# Side-chain changes in a minibinder against RimM

The target was RimM from an unclassified member of the candidate division Zixibacteria, possibly just one domain of it. RimM helps the small ribosomal subunit mature.

Target sequence: MFVPNRQSNRVSLGIISKTRGLKGEVVVTPLATSPKTLLTIREVFLLPEKPPFIIEKVRQFKNKVLLKLKGIDTPEQAQSLVGKYLEVEKESLAKLKADEYYIFDLIGLEVETEDKQYLGKVKEIIENLANAIIWVESEEKTYYIPATKEAVLKVDLENKKITINFNLAVEE

Starting binder, 79 residues: QKYRSKLSFQNPPEELKVSKIGNDEHVFEINEDGSLTFYWKGHSMEISGKELEKIKEESKNAYEVQIKLFIKIKKYVEQ

The predicted pose of the binder on its target:
């Protein structure tokens, strides 16, 4: 039986007005609000494209915004997006709470114990269990960490590190 | 898709809950006979009630139980 309700409350924040550069960047003309709102968004929908695009880079340029979207790497690809509206889900406009992180920001972080023992990098977050599992992998070993306050002691996105309580890790 | 989700770190749950089966979901179901069926990446395996109780006895908390169950199906799927 198919779950019927997939609709979301979406907001149009801008329109792709032209391409820029040789690496697939696009220029966005903001709608209704200041360009600062666009600087905080991590993904956008470009109808009729169903999956959202991931924003790799975003910066303000005067009253416009320059975007680099994951998978859009050439001027030809970028040109195909000109004229499309950028839509986001209203819930994505909320600020993240303390101890709340986007999963894409956690993938690839270096994982260490309090004693600075390197365990590997975050390979994947396994959801849809009672709580999420952080899958950590190095060339030699695999560890699994519960995504709890007790197990995850510090997340340092700037230095790309996560510190965990090794007593709660499970080695494969 | 997988990159749009958010993660909040939370305290351990008081009880294990069953989620519905989906194509990309990681779920498990407790069967009437006490066994457990685990689903991952479109595959499933059944874990006997006896084996499940052994895992519970050897685990520090519900999270460790879930991790051990995940490892079993991961090995089943990926060898």
């Amino acid at each position: 039986m198919f779950v019927p309700n997939r609709q979301s409350n979406r907001v149009s924040l801008g329109i792709i007005s032209k391409t820029r550069g040789l690496k697939g960047e696009v220029v966005v003309t903001p709608l209704a609000t200041s360009p600062k709102t666009l600087l905080t968004i991590r993904e956008v929908f470009l109808l009729p494209e169903k999956p959202p695009f991931i924003i790799e880079k975003v910066r303000q340029f005067k009253n416009k915004v320059l975007l680099k979207l994951k998978g859009i790497d050439t001027p030809e690809q970028a040109q195909s997006l000109v004229g499309k509206y950028l839509e986001v889900e209203k819930e994505s406009l909320a600020k993240l709470k303390a101890d709340e992180y986007y999963i894409f920001d956690l993938i690839g972080l270096e994982v260490e114990t309090e004693d600075k023992q390197y365990l590997g990098k975050v390979k994947e977050i396994i959801e849809n269990l009672a709580n999420a599992i952080i899958w950590v992998e190095s060339e030699e070993k695999t560890y699994y960490i519960p995504a709890t306050k007790e197990a995850v002691l510090k997340v340092d996105l700037e230095n790309k590190k996560i510190t965990i309580n090794f007593n709660l890790a499970v080695e494969e | 898709q997988k990159y749009r989700s958010k993660l909040s770190f939370q305290n351990p749950p008081e009880e294990l809950k069953v989620s519905k089966i989906g194509n990309d979901e990681h779920v498990f179901e407790i069967n009437e006979d006490g066994s457990l069926t685990f689903y991952w990446k479109g595959h499933s395996m059944e874990i006997s009630g006896k084996e499940l109780e052994k895992i519970k006895e050897e685990s520090k908390n519900a999270y460790e139980v879930q991790i051990k169950l995940f490892i079993k199906i991961k090995k089943y799927v990926e060898q």

The site spanned strands, loops and short helices, mostly in the target's C-terminal half. The binder's N-terminal segment ran beside target Tyr101 to Phe104, while its second helix covered target Ile133, Trp135 and Tyr144.

All structures and outcomes were computed, and none came from an assay. Each design was compared with the parent sequence, meaning the best one up to that point. Target residues are marked as such, and all others are the binder's.

## 1. Positions 63, 66 and 74

Computed for glutamine in place of Tyr63, methionine in place of Gln66 and phenylalanine in place of Lys74: weaker binding. No reliable placement emerged, so only the old contacts offered clues. In the second helix, Tyr63 had rested against target Pro146, Gln66 had hydrogen-bonded to the backbone of target Ala130, and Lys74 had formed a salt bridge with target Glu172. Phenylalanine could not supply that charge. The parent sequence stayed.

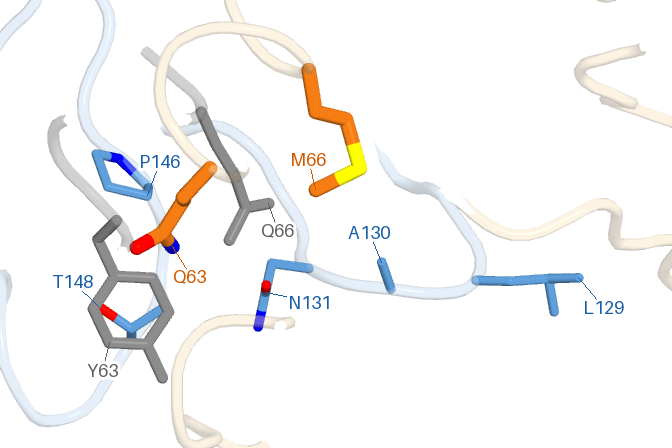
Gln63 and Met66 near target Leu129, Ala130, Asn131 and Pro146, with old side chains gray, new ones orange and target residues blue. Each close-up shows one of several predicted models, with close polar atoms joined by dashes; a bond that most other predictions lack is treated as absent in the text.

## 2. Positions 9, 66 and 71

The sequence containing isoleucine in place of Phe9, alanine in place of Gln66 and arginine in place of Ile71 was predicted to bind far more loosely, and was dropped. Its position on the target was uncertain. The loop residue Phe9 had nestled among target Tyr101, Ala147, Val152 and Val155, and Ile71 had touched target Tyr144. Isoleucine may have filled Phe9's hollow poorly, while arginine brought charge to a nonpolar contact.

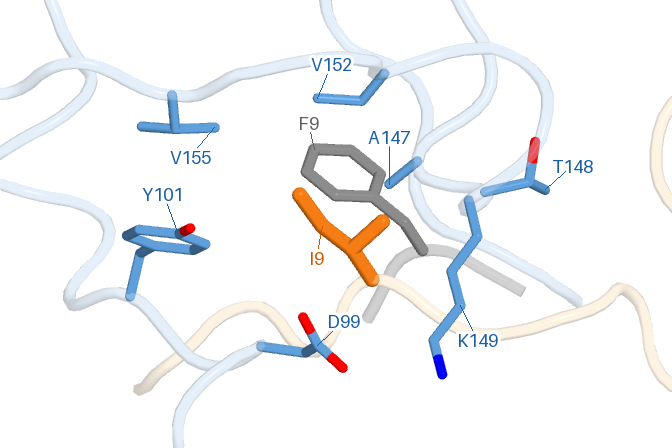
Isoleucine in place of Phe9, with target Tyr101, Ala147, Val152 and Val155.

## 3. Positions 9, 64 and 70

In this binder, tryptophan in place of Phe9, phenylalanine in place of Glu64 and arginine in place of Phe70 greatly reduced predicted binding. Again no dependable complex emerged, and nothing was kept. Glu64 had only grazed the target, but Phe70 had covered target Ile126, Ile133, Trp135 and Tyr144, a greasy patch probably ill suited to arginine. Tryptophan may also have been too bulky at position 9.

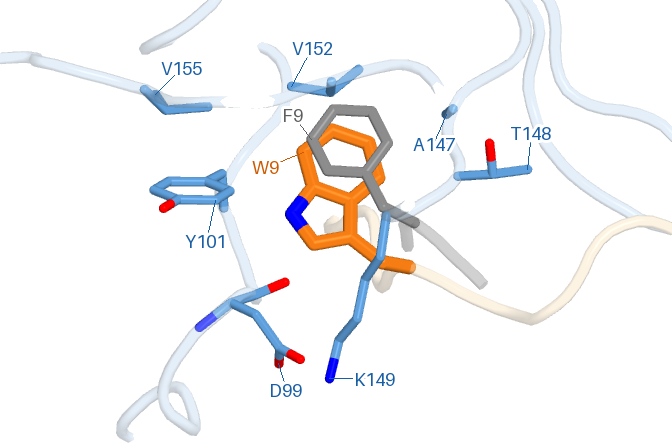
Tryptophan in place of Phe9, with target Tyr101, Ala147, Val152 and Val155.

## 4. Positions 7, 19 and 66

What alanine in place of Leu7, threonine in place of Ser19 and aspartate in place of Gln66 produced was about the same predicted binding, so the parent sequence remained. The binder adopted a different orientation. Leu7, in the first strand, had paired with the backbone of target Tyr101 and touched target Leu106 and Ile125, whereas Ala7 made no lasting contact. Thr19 took over the pairing, perhaps compensating. Asp66 still met target Leu129 but lacked glutamine's hydrogen bond.

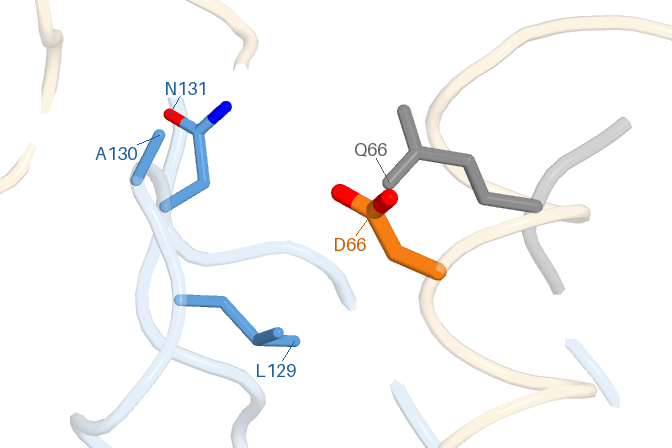
Aspartate in place of Gln66, with target Leu129, Ala130 and Asn131.

## 5. Positions 1, 3 and 5

Introduced into this binder, isoleucine in place of Gln1 and methionine in place of both Tyr3 and Ser5 were roughly neutral for predicted binding, and were not retained. The binder moved, and position 3 left target Phe104. Position 5 traded its backbone hydrogen bond with target Ile103 for contacts with target Ser34 and Glu127, while Ile1 brushed target Thr40. The N-terminal loop appeared to have several comparable resting places.

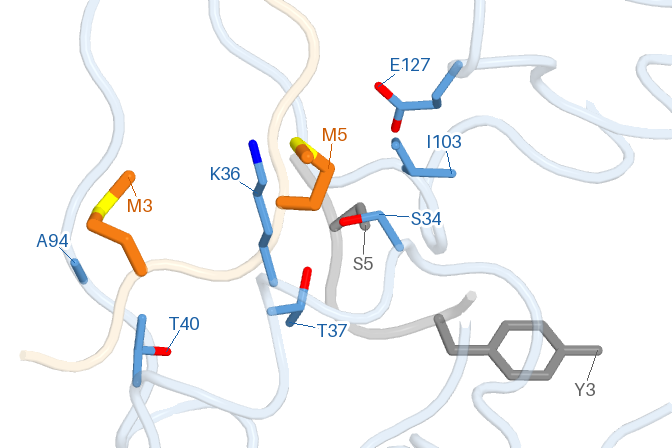
Met3 and Met5 near target Ser34, Thr37, Ile103 and Glu127, with the old binder overlaid on the new pose.

## 6. Positions 3, 27 and 63

Computed for leucine in place of Tyr3, leucine in place of Val27 and aspartate in place of Tyr63: tighter binding. This became the parent sequence.

Asp63 kept tyrosine's contact with target Pro146 and added a hydrogen bond to target Asn131, whose amide is a natural partner for a carboxylate. In a loop, the longer Leu27 reached target Asn128 and Leu129, where valine had only skimmed the former. As the binder shifted, position 3 moved from target Phe104 to target Lys36, Leu39 and Thr40. Pro13 gained target Ala130, although Ser5 lost its backbone bond. Any of the three changes could have contributed.

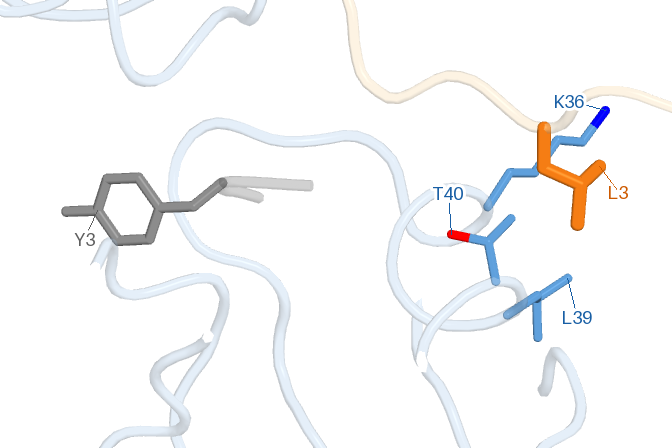
Leucine in place of Tyr3 near target Lys36, Leu39 and Thr40, with the old binder overlaid on the new pose.

## 7. Positions 2, 7 and 16

The sequence containing tyrosine in place of Lys2, arginine in place of Leu7 and phenylalanine in place of Leu16 was predicted to bind about as tightly, and was set aside. Positions 2 and 16 had no stable contacts before or after. Arg7 gave up leucine's interactions, and in the displaced binder Phe9 lost target Tyr101, Ala147 and Val152. The contacts did not explain why this cost so little.

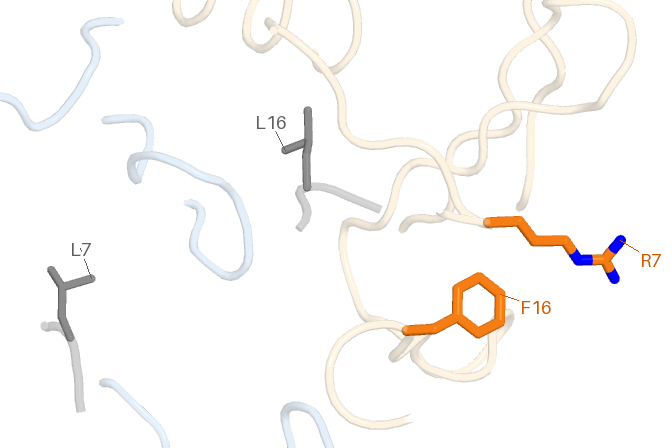
Arg7 and Phe16, with the old binder overlaid on the new pose and no target residue near enough to draw.

## 8. Positions 2, 3 and 75

In this binder, glutamate in place of both Lys2 and Leu3, with serine in place of Lys75, scarcely altered predicted binding. Position 2 stayed free, Glu3 lost leucine's contacts, and the short Ser75 no longer reached target Glu172. Leu3 and Lys75 therefore seemed to contribute little. The parent sequence was unchanged.

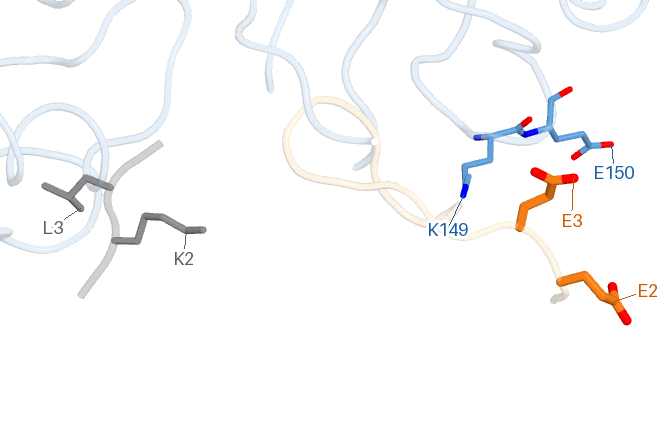
Glu2 and Glu3 near target Lys149 and Glu150, with the old binder overlaid on the new pose.

## 9. Positions 3, 7 and 70

What lysine in place of Leu3, phenylalanine in place of Leu7 and tyrosine in place of Phe70 produced was weaker predicted binding, and none was kept. Lys3 came away from the target, whereas Phe7 preserved leucine's contacts and added target Ile103. Tyr70 lost target Trp135, and nearby Lys74 lost target Tyr144. The added hydroxyl may have disturbed the helix's fit on this hydrophobic patch.

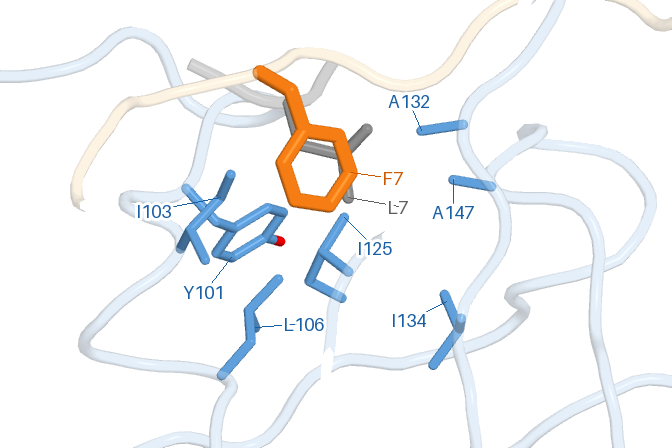
Phenylalanine in place of Leu7, with target Tyr101, Ile103, Leu106 and Ile125.

## 10. Positions 3, 9 and 61

Introduced into this binder, methionine in place of Leu3, glutamate in place of Phe9 and proline in place of Asn61 were a large predicted setback for binding, and were discarded. The binder sat differently, with Met3 and Glu9 both disengaged. Pro61, like asparagine, just grazed target Leu168. Glutamate was the likeliest cause, since burying a carboxylate in Phe9's nonpolar hollow would be costly.

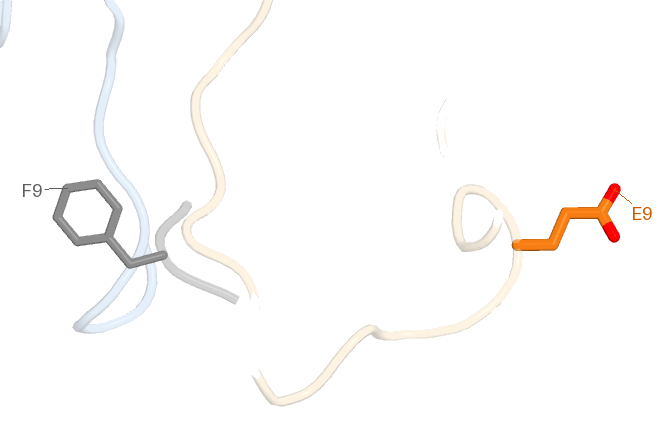
Glutamate in place of Phe9, with the old binder overlaid on the new pose and no target residue within drawing range.

## 11. Positions 40, 61 and 70

Computed for serine in place of Trp40, alanine in place of Asn61 and tyrosine in place of Phe70: much weaker binding. Trp40, in the third strand, had leaned on target Trp135, which serine did not reach. Tyr70 again missed that same residue, and Ala61 lost a marginal contact. Removing two aromatic partners from target Trp135 plausibly explained the decline. The parent sequence stood.

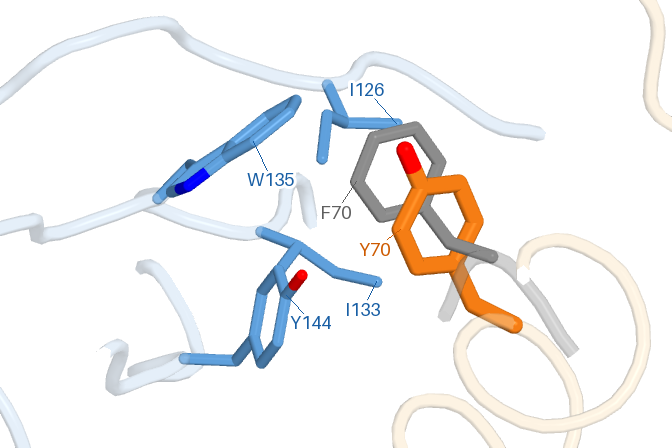
Tyrosine in place of Phe70, with target Ile126, Ile133, Trp135 and Tyr144.

## 12. Positions 6, 27 and 74

The sequence containing glutamate in place of Lys6, tyrosine in place of Leu27 and methionine in place of Lys74 was predicted to bind more loosely, and went no further. With the binder displaced, Glu6 lost target Leu96 and may have been repelled by target Glu100. Tyr27 kept neither of leucine's contacts. The uncharged Met74 still touched target Trp135 but forfeited target Tyr144 and the salt bridge.

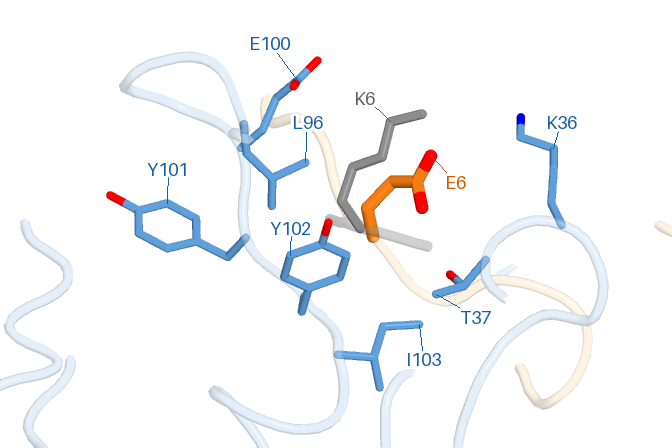
Glutamate in place of Lys6, with target Leu96, Glu100 and Tyr102.

## 13. Positions 11, 63 and 71

In this binder, tyrosine in place of Asn11, methionine in place of Asp63 and tryptophan in place of Ile71 sharply reduced predicted binding, and were not adopted. Tyr11 gained target Lys149 and Trp71 gained target Val170. Met63, however, lay against target Asn131 without aspartate's hydrogen bond. The binder also shifted, perhaps to accommodate tryptophan, and Pro13 and Lys75 lost their contacts.

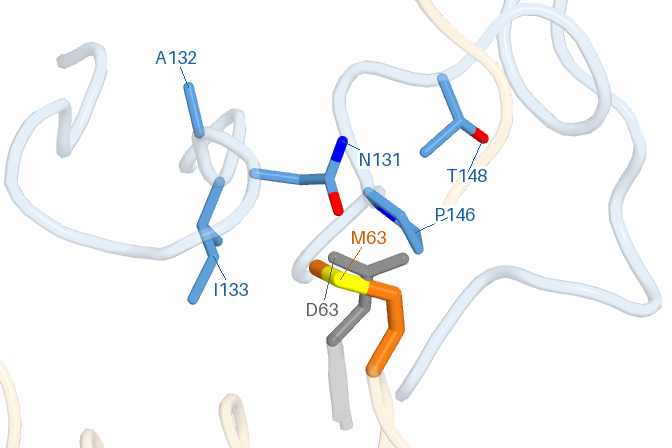
Methionine in place of Asp63, with target Asn131, Ile133 and Pro146.

## 14. Positions 4, 7 and 63

What aspartate in place of Arg4, asparagine in place of Leu7 and isoleucine in place of Asp63 produced was weaker predicted binding, leaving the parent sequence in place. The binder reoriented, and neither Asp4 nor Asn7 held the target. Ile63 touched target Asn131 and Pro146 without hydrogen bonding. Because losing Leu7 had been tolerated earlier, the missing bond was a plausible contributor.

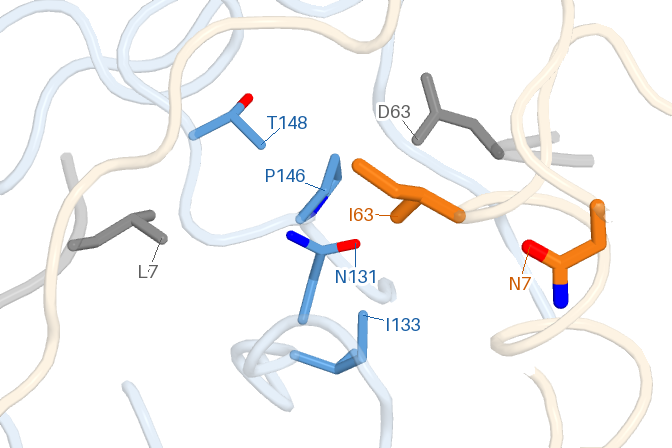
Asn7 and Ile63, with target Asn131, Ile133 and Pro146 and the old binder overlaid on the new pose.

## 15. Positions 2, 13 and 25

Introduced into this binder, asparagine in place of Lys2, methionine in place of Pro13 and asparagine in place of Glu25 were a predicted improvement for binding. This became the parent sequence.

Asn2 stayed free, and Met13 kept proline's contact with target Ala130. Asn25 lay against target Asn128 but gave up glutamate's hydrogen bonds involving target Asn63 and Asn128. The gains came elsewhere: Gln10 and Asn11 formed backbone hydrogen bonds to target Ala147 and Asn131, respectively, and Lys6 regained target Tyr102. Removing a rigid proline may have let this loop settle, although that change was never tested alone.

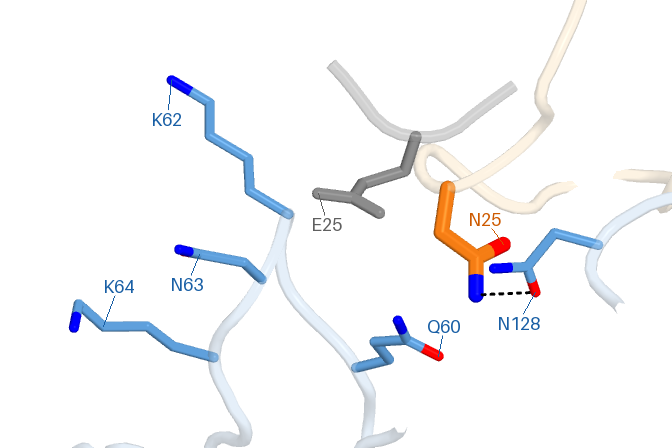
Asparagine in place of Glu25, with target Lys62, Asn63 and Asn128.

## 16. Positions 3, 9 and 12

Computed for valine in place of Leu3, tyrosine in place of Phe9 and isoleucine in place of Pro12: weaker binding. The binder moved and all three positions disengaged, removing Leu3's backbone bond with target Phe104, Pro12's contact with target Glu150 and the ring's fit in its hollow. Lys6 also came away. Even one hydroxyl may have been too much for Phe9's hollow. The changes were dropped.

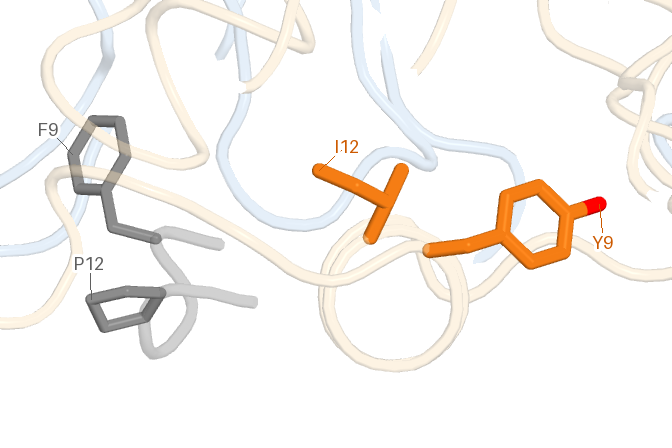
Tyr9 and Ile12, with the old binder overlaid on the new pose and no target residue close enough to show.

## What the target wants from a binder

Design 15 was the best overall, with a confidently modelled interface and far tighter predicted binding than the start. It carried Asn2, Leu3, Met13, Asn25, Leu27 and Asp63.

Final binder: QNLRSKLSFQNPMEELKVSKIGNDNHLFEINEDGSLTFYWKGHSMEISGKELEKIKEESKNADEVQIKLFIKIKKYVEQ

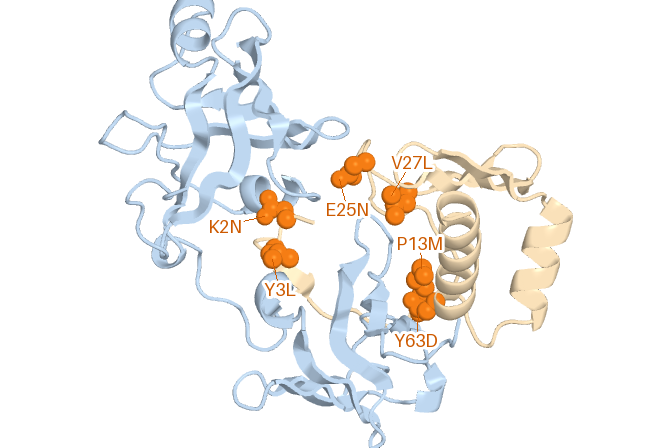
The whole final complex, with the target pale blue, the binder pale orange and side chains that differ from the start as orange spheres.

The predictions favored two phenylalanine anchors: Phe9 among target Tyr101, Ala147, Val152 and Val155, and Phe70 over target Ile126, Ile133, Trp135 and Tyr144. Every design replacing either fared worse, even with tyrosine. Ile67 and Ile71 extended the helix's nonpolar face, and Leu27 covered target Leu129.

Around these, the models favored specific polar partners: Asp63 for target Asn131, Lys74 for target Glu172, and backbone hydrogen bonds from the N-terminal segment and the loop after Phe9. Positions 2, 3, 7 and 75 tolerated some very different side chains.

The predictions argued against charge or extra bulk at positions 9, 70 and 71, nonpolar replacements for Asp63 or Lys74, and stripping aromatic cover from target Trp135. Because changes always came in threes, each of these preferences remained an inference.